# Substitutions in a nanobody against a VOC domain-containing protein

The target was a VOC domain-containing protein: MKFICPLIVVDDIEASKKFYTKILGQEITMDFGANVTFAESFAIQSKSSWTGFVDKPASDIRYQGNDAELYFEEEEFDVFVERLKTYEVKYVHPVIEHAWGQRVVRFYDPDMHIIEVGESMMNVCRRFHAEGMTVEEIVTRTMFPKEVVTMFLEEE

The starting binder was this nanobody: QVQLVESGGGVVQAGGSLRLSCAASGSISHSIFLAWYRQAPGNVRRLVAAISSRRDKKNYEDSVRGRFTISRDNAENTVSLQMNSLKPEDTAIYYCNVIRIFSHYGRYSESWGQGTQVTVSS

All structures and binding effects described here were computed, not measured.

## Isoleucine in place of Tyr105

Predicted affinity rose sharply with isoleucine in place of Tyr105, in the binder's CDR3 loop. The starting nanobody could not be placed reliably on the target, whereas this mutant could. Ile105 only grazed target Trp100, so its own contacts did not explain the gain; perhaps removing the larger ring let the loop settle. The mutant became the working design.

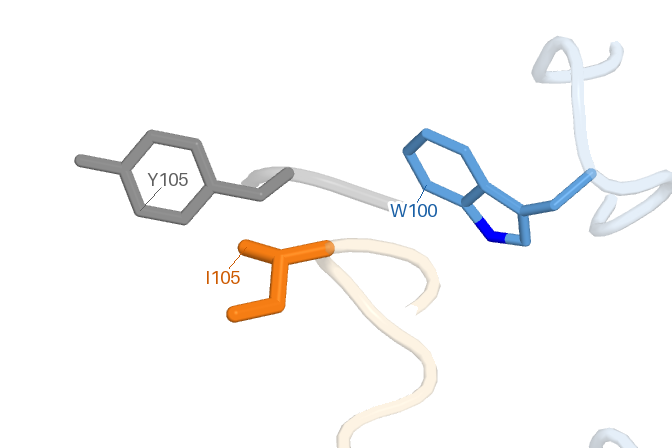
Isoleucine (orange) in place of Tyr105 (gray), with target Trp100 in blue. These views use one predicted model apiece and draw its polar contacts as dashes; the text goes by what most predictions agree on, which may be fewer bonds.

## Histidine in place of Ser103

The binder with histidine in place of Ser103, in CDR3, was expected to bind far less avidly than the working design. Serine had hydrogen-bonded to target Glu73, rested against Met121 and made a backbone hydrogen bond to Trp100. The mutant had no dependable binding mode, possibly because the imidazole ring was too bulky here. Serine stayed.

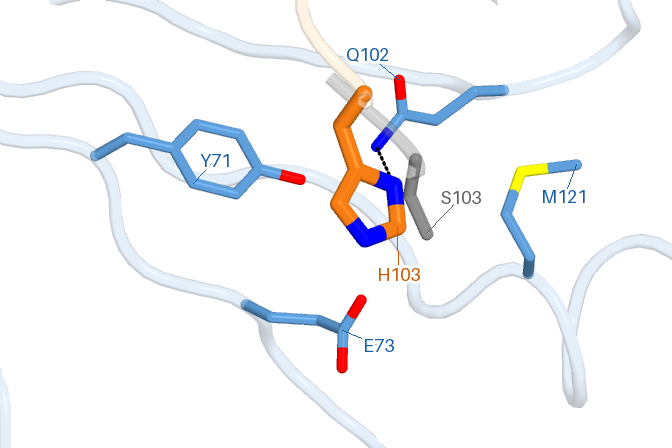
Histidine in place of Ser103, with target Tyr71, Glu73, Gln102 and Met121.

## Aspartate in place of Tyr108

The mutant with aspartate in place of Tyr108 lost much of its predicted affinity. This CDR3 tyrosine had lain against target Phe144 and Pro145, a nonpolar surface that a short, charged side chain would probably cover poorly. The binder's placement became uncertain, and the substitution was dropped.

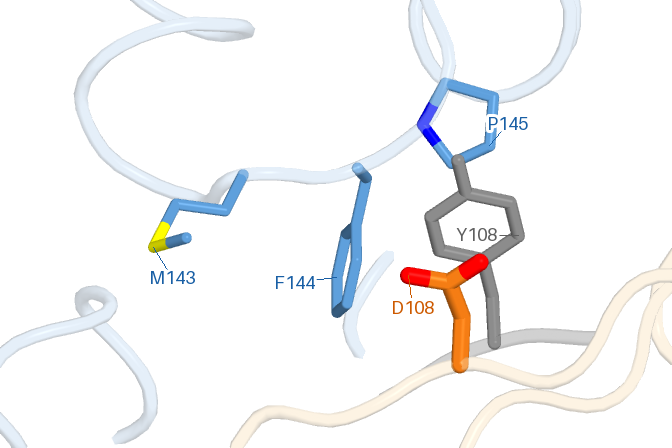
Aspartate in place of Tyr108, with target Met143, Phe144 and Pro145.

## Serine in place of Gly106, glycine in place of Arg107

Serine in place of Gly106 and glycine in place of Arg107 together hurt modelled binding badly. Both original CDR3 residues had brushed target Phe144, and Gly106 also Trp100. Such light contacts hardly explained why no reliable complex emerged, although shifting a flexible glycine may have reshaped the loop. Neither substitution was kept.

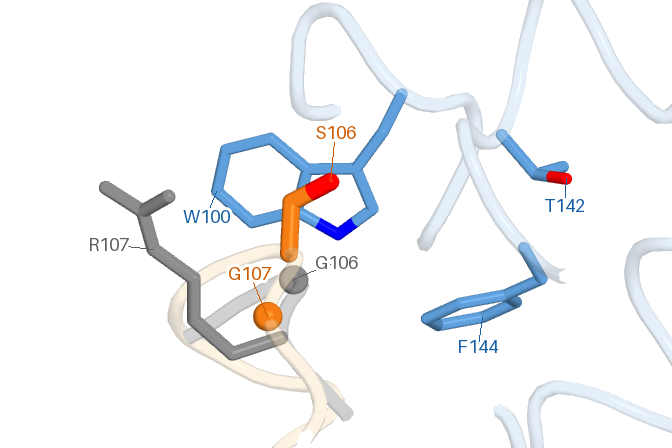
Serine in place of Gly106 and glycine in place of Arg107, with target Trp100, Thr142 and Phe144.

## Tyrosine in place of Ile99

Predicted affinity went down with tyrosine in place of Ile99, in CDR3. Both side chains sat against target Pro145 and Val148, but in the mutant, binder Ile101 lost contact with target Phe152, and binder Tyr108 with target Phe144. The larger ring may have displaced its neighbours. Isoleucine was retained.

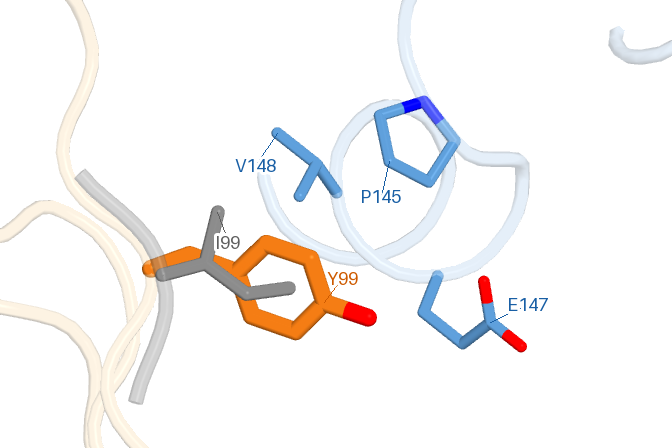
Tyrosine in place of Ile99, with target Pro145, Glu147 and Val148.

## Glutamate in place of Ile99

With glutamate in place of Ile99, the binder was expected to bind far more weakly than the working design. Glutamate only skimmed target Pro145 and Val148, where isoleucine had fitted closely. Burying a carboxylate against nonpolar residues is costly, which probably contributed. The mutant was set aside.

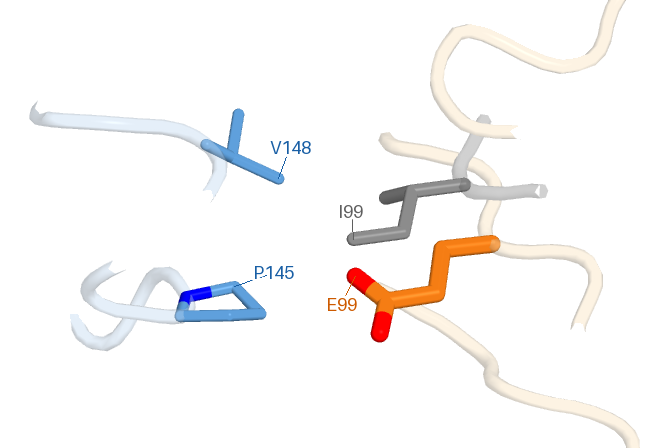
Glutamate in place of Ile99, with target Pro145 and Val148.

## Proline in place of His104

The mutant with proline in place of His104 suffered a large loss of predicted affinity. This CDR3 histidine had leaned on target Tyr71, and the mutant found no convincing placement. Proline removed an aromatic ring and constrained the backbone, either of which could have mattered. Histidine stayed.

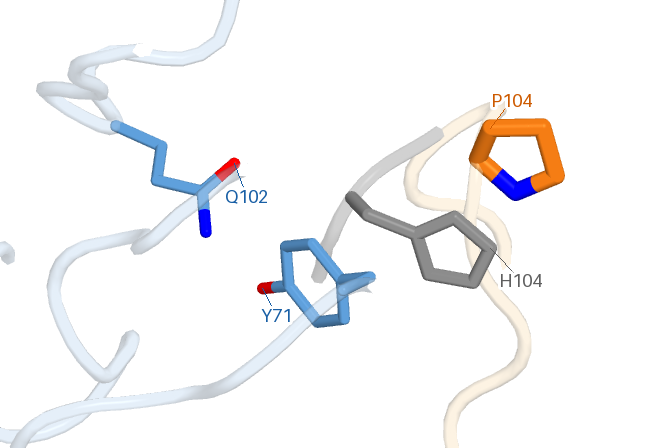
Proline in place of His104, overlaid on the earlier design's pose, with target Tyr71 and Gln102.

## Leucine in place of His104

Leucine in place of His104 greatly hurt computed binding. Where histidine had met target Tyr71, leucine left the whole complex uncertain. Because leucine lacks proline's backbone constraint, this suggested that the ring mattered and that hydrophobicity could not replace it. The substitution was discarded.

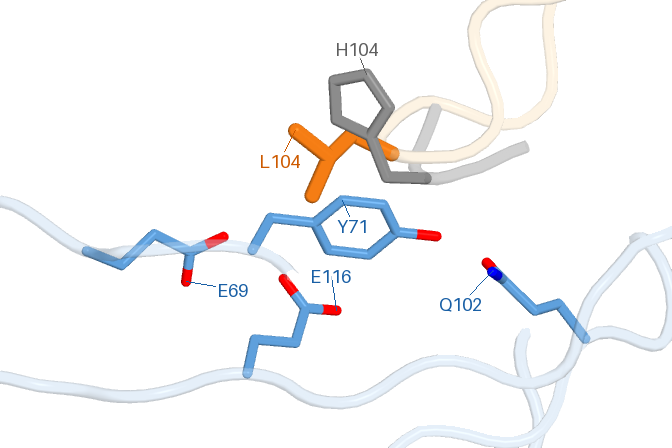
Leucine in place of His104, with target Glu69, Tyr71, Gln102 and Glu116.

## Tyrosine in place of His104

Predicted affinity stayed about the same with tyrosine in place of His104. Tyrosine preserved the contact with target Tyr71, supporting the inference that this position favored a flat aromatic side chain. With no clear gain, the working design kept histidine.

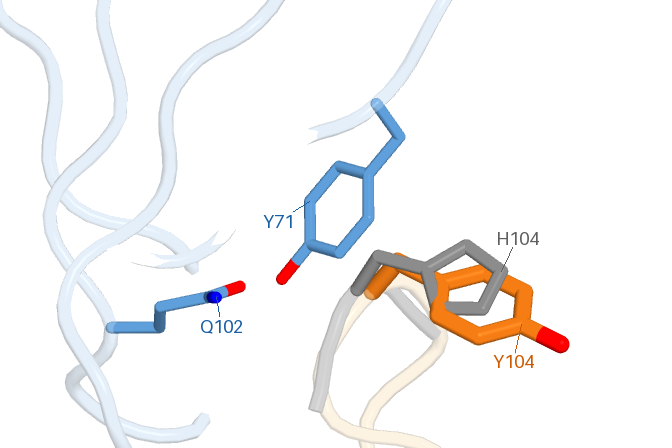
Tyrosine in place of His104, with target Tyr71 and Gln102.

## Asparagine in place of Phe33, arginine in place of Lys57

The binder with asparagine in place of Phe33 (CDR1) and arginine in place of Lys57 (CDR2) was predicted to bind much less tightly than the working design. Phenylalanine had covered target Glu147 and Met151, while asparagine reached only Met151. Arginine settled against target Glu156, where lysine had skimmed Glu154 through Glu156.

Binder Ile99 also parted from target Pro145, and binder Tyr108 from target Phe144. Losing the phenyl ring was a plausible cause, but neither substitution was tested alone. Both were dropped.

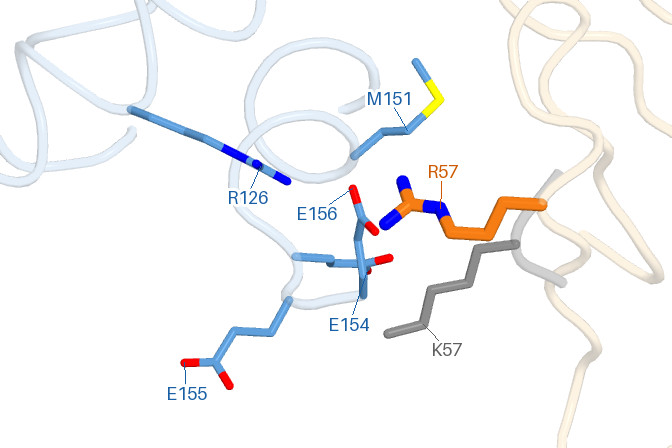
Arginine in place of Lys57, with target Arg126, Met151, Glu154, Glu155 and Glu156.

## Aspartate in place of Arg54 and Gly106

The mutant with aspartate in place of both Arg54 (CDR2) and Gly106 (CDR3) lost a great deal of predicted affinity. Arg54 had rested on target Met122, near the like-charged Arg126, while Gly106 had grazed target Trp100 and Phe144. Reversing the charge might have eased repulsion, yet no trustworthy complex resulted. Lost packing or a strained CDR3 could have been responsible. The working design was unchanged.

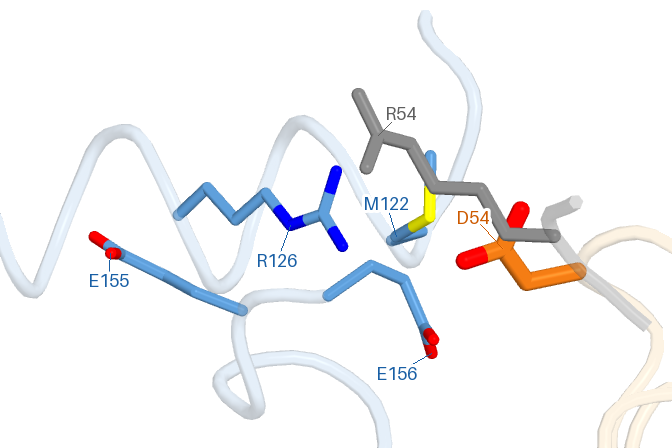
Aspartate in place of Arg54, with target Met122, Arg126, Glu155 and Glu156.

## Isoleucine in place of Ser31, valine in place of Lys57

Isoleucine in place of Ser31 (CDR1) and valine in place of Lys57 (CDR2) together helped predicted binding. Position 31 made no lasting target contact before or after. Lysine had only brushed the target's acidic tail, whereas valine nestled against Met122, Met151, Glu154 and Glu156.

Binder Phe33 gained contact with target Val148, and binder Asn59 with target Glu154. Meanwhile, binder Ser52 lost its hydrogen bond to target Glu155, and binder Ile101 its contact with target Met121. Compact, nonpolar valine plausibly suited the methionines, although its effect could not be separated from that of Ile31. Both entered the working design.

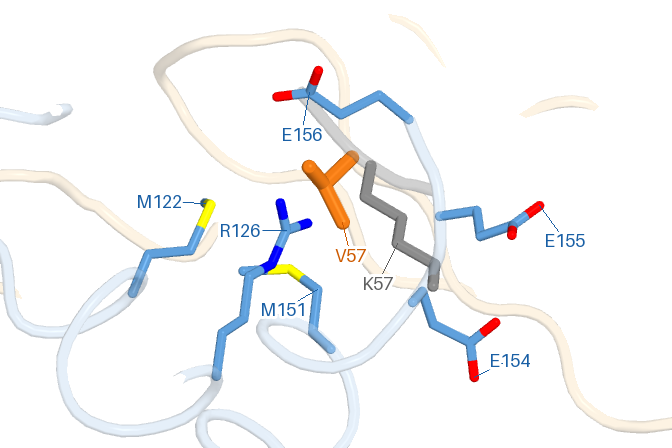
Valine in place of Lys57, with the old binder overlaid on the new pose beside target Met122, Met151, Glu154 and Glu156.

## Proline in place of Ser103

Predicted affinity went up with proline in place of Ser103. Proline traded serine's hydrogen bond to target Glu73 for packing against that residue, keeping the Met121 contact and the backbone hydrogen bond to Trp100. Elsewhere, binder Arg55 gained a hydrogen bond to the backbone of target Glu154, while binder Arg54 lost a salt bridge with target Glu75. Proline may have stiffened CDR3 in a useful shape without histidine's bulk. It joined the working design.

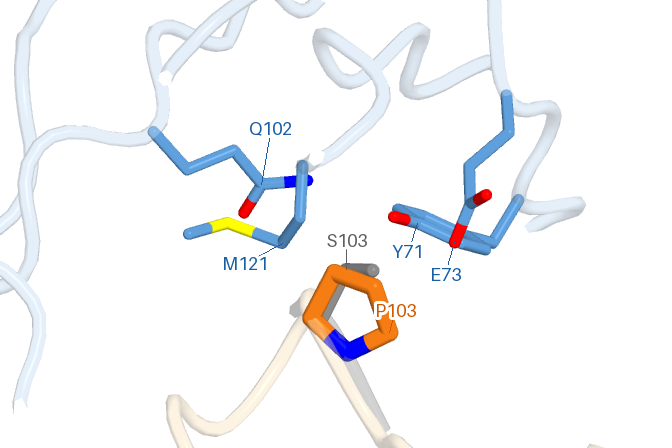
Proline in place of Ser103, with target Tyr71, Glu73, Gln102 and Met121.

## Asparagine in place of Asp56, leucine in place of Ile99

With asparagine in place of Asp56 (CDR2) and leucine in place of Ile99 (CDR3), the binder was expected to bind far less avidly than the working design. Position 56 lost a faint contact with target Glu156, and binder Arg55 its hydrogen bond to target Glu154. Leucine still met target Pro145 and Val148. These modest changes did not readily explain so large a decline. Neither substitution was kept.

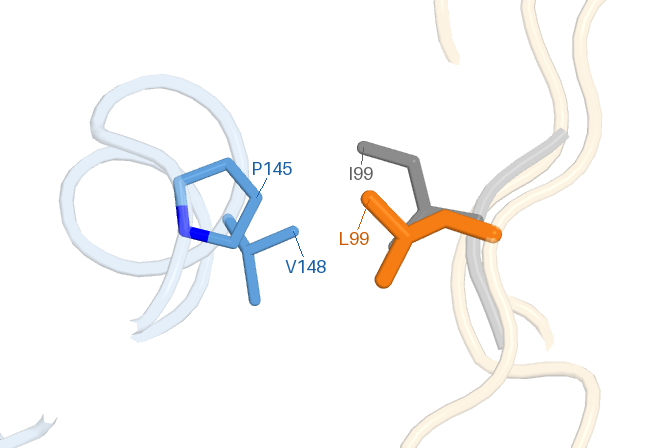
Leucine in place of Ile99, with target Pro145 and Val148.

## Aspartate in place of Pro103 and Gly106

The mutant with aspartate in place of both Pro103 and Gly106, in CDR3, lost much of its computed affinity. Asp103 lay against target Tyr71, giving up proline's contacts with Glu73, Met121 and Trp100. Asp106 pressed on target Trp100, which glycine had only grazed.

Binder Ile32 gained contact with target Phe144, and binder Arg55 exchanged its hydrogen bond to target Glu154 for a salt bridge with Glu75. However, binder Ile99 and Ile101 separated from target Val148 and Phe152, respectively. Repulsion from target Glu73 or loss of glycine's flexibility may have shifted the loop. The pair was discarded.

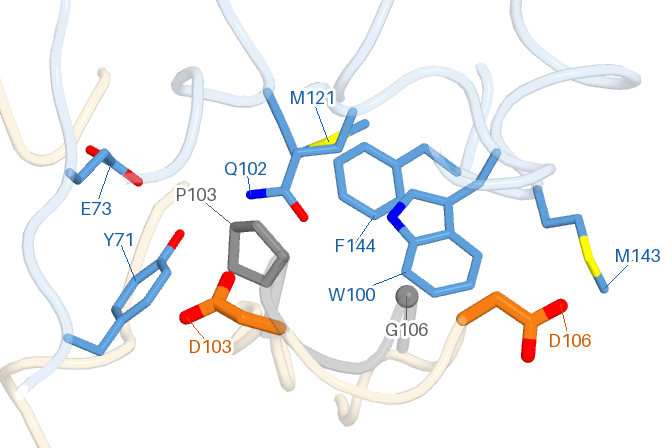
Aspartate in place of Pro103 and Gly106, with target Tyr71, Glu73, Trp100, Met121 and Phe144.

## Ile31, Val57, Pro103 and Ile105 together

The best design, predicted to bind far better than the starting nanobody, carried these four substitutions: QVQLVESGGGVVQAGGSLRLSCAASGSISHIIFLAWYRQAPGNVRRLVAAISSRRDVKNYEDSVRGRFTISRDNAENTVSLQMNSLKPEDTAIYYCNVIRIFPHIGRYSESWGQGTQVTVSS

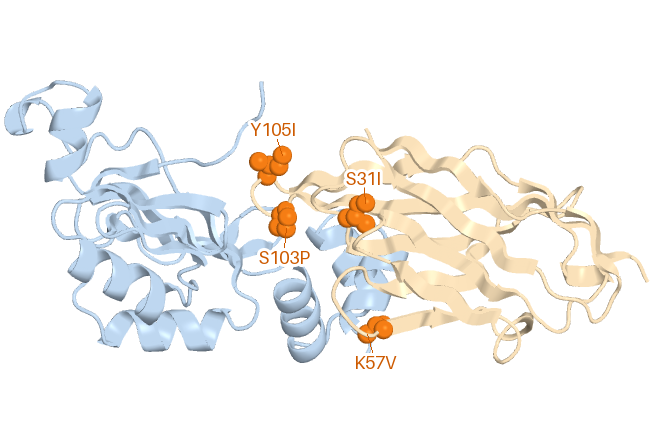
The final complex, with the target pale blue, the binder pale orange and the substituted side chains as orange spheres.

## What this target wanted from a binder

The predictions favored nonpolar coverage of target Phe144, Pro145, Val148, Met151 and Phe152, supplied by the binder's aliphatic Ile32, Ile99 and Ile101 and aromatic Phe33 and Tyr108. In CDR3, they favored proline at 103, histidine or tyrosine at 104 against target Tyr71, and isoleucine over tyrosine at 105. Binder Val57, tested only alongside Ile31, lay against the target's acidic tail, while binder Arg55 formed a salt bridge with target Glu156 and hydrogen bonds to the backbone of Met151 and Glu154.

The predictions disfavored acidic side chains at binder positions 99 and 108, tyrosine at 99, histidine at 103, and leucine or proline at 104. Every mutant lacking Gly106 also fared much worse, but each carried a second substitution, so keeping that glycine was a precaution rather than an established requirement.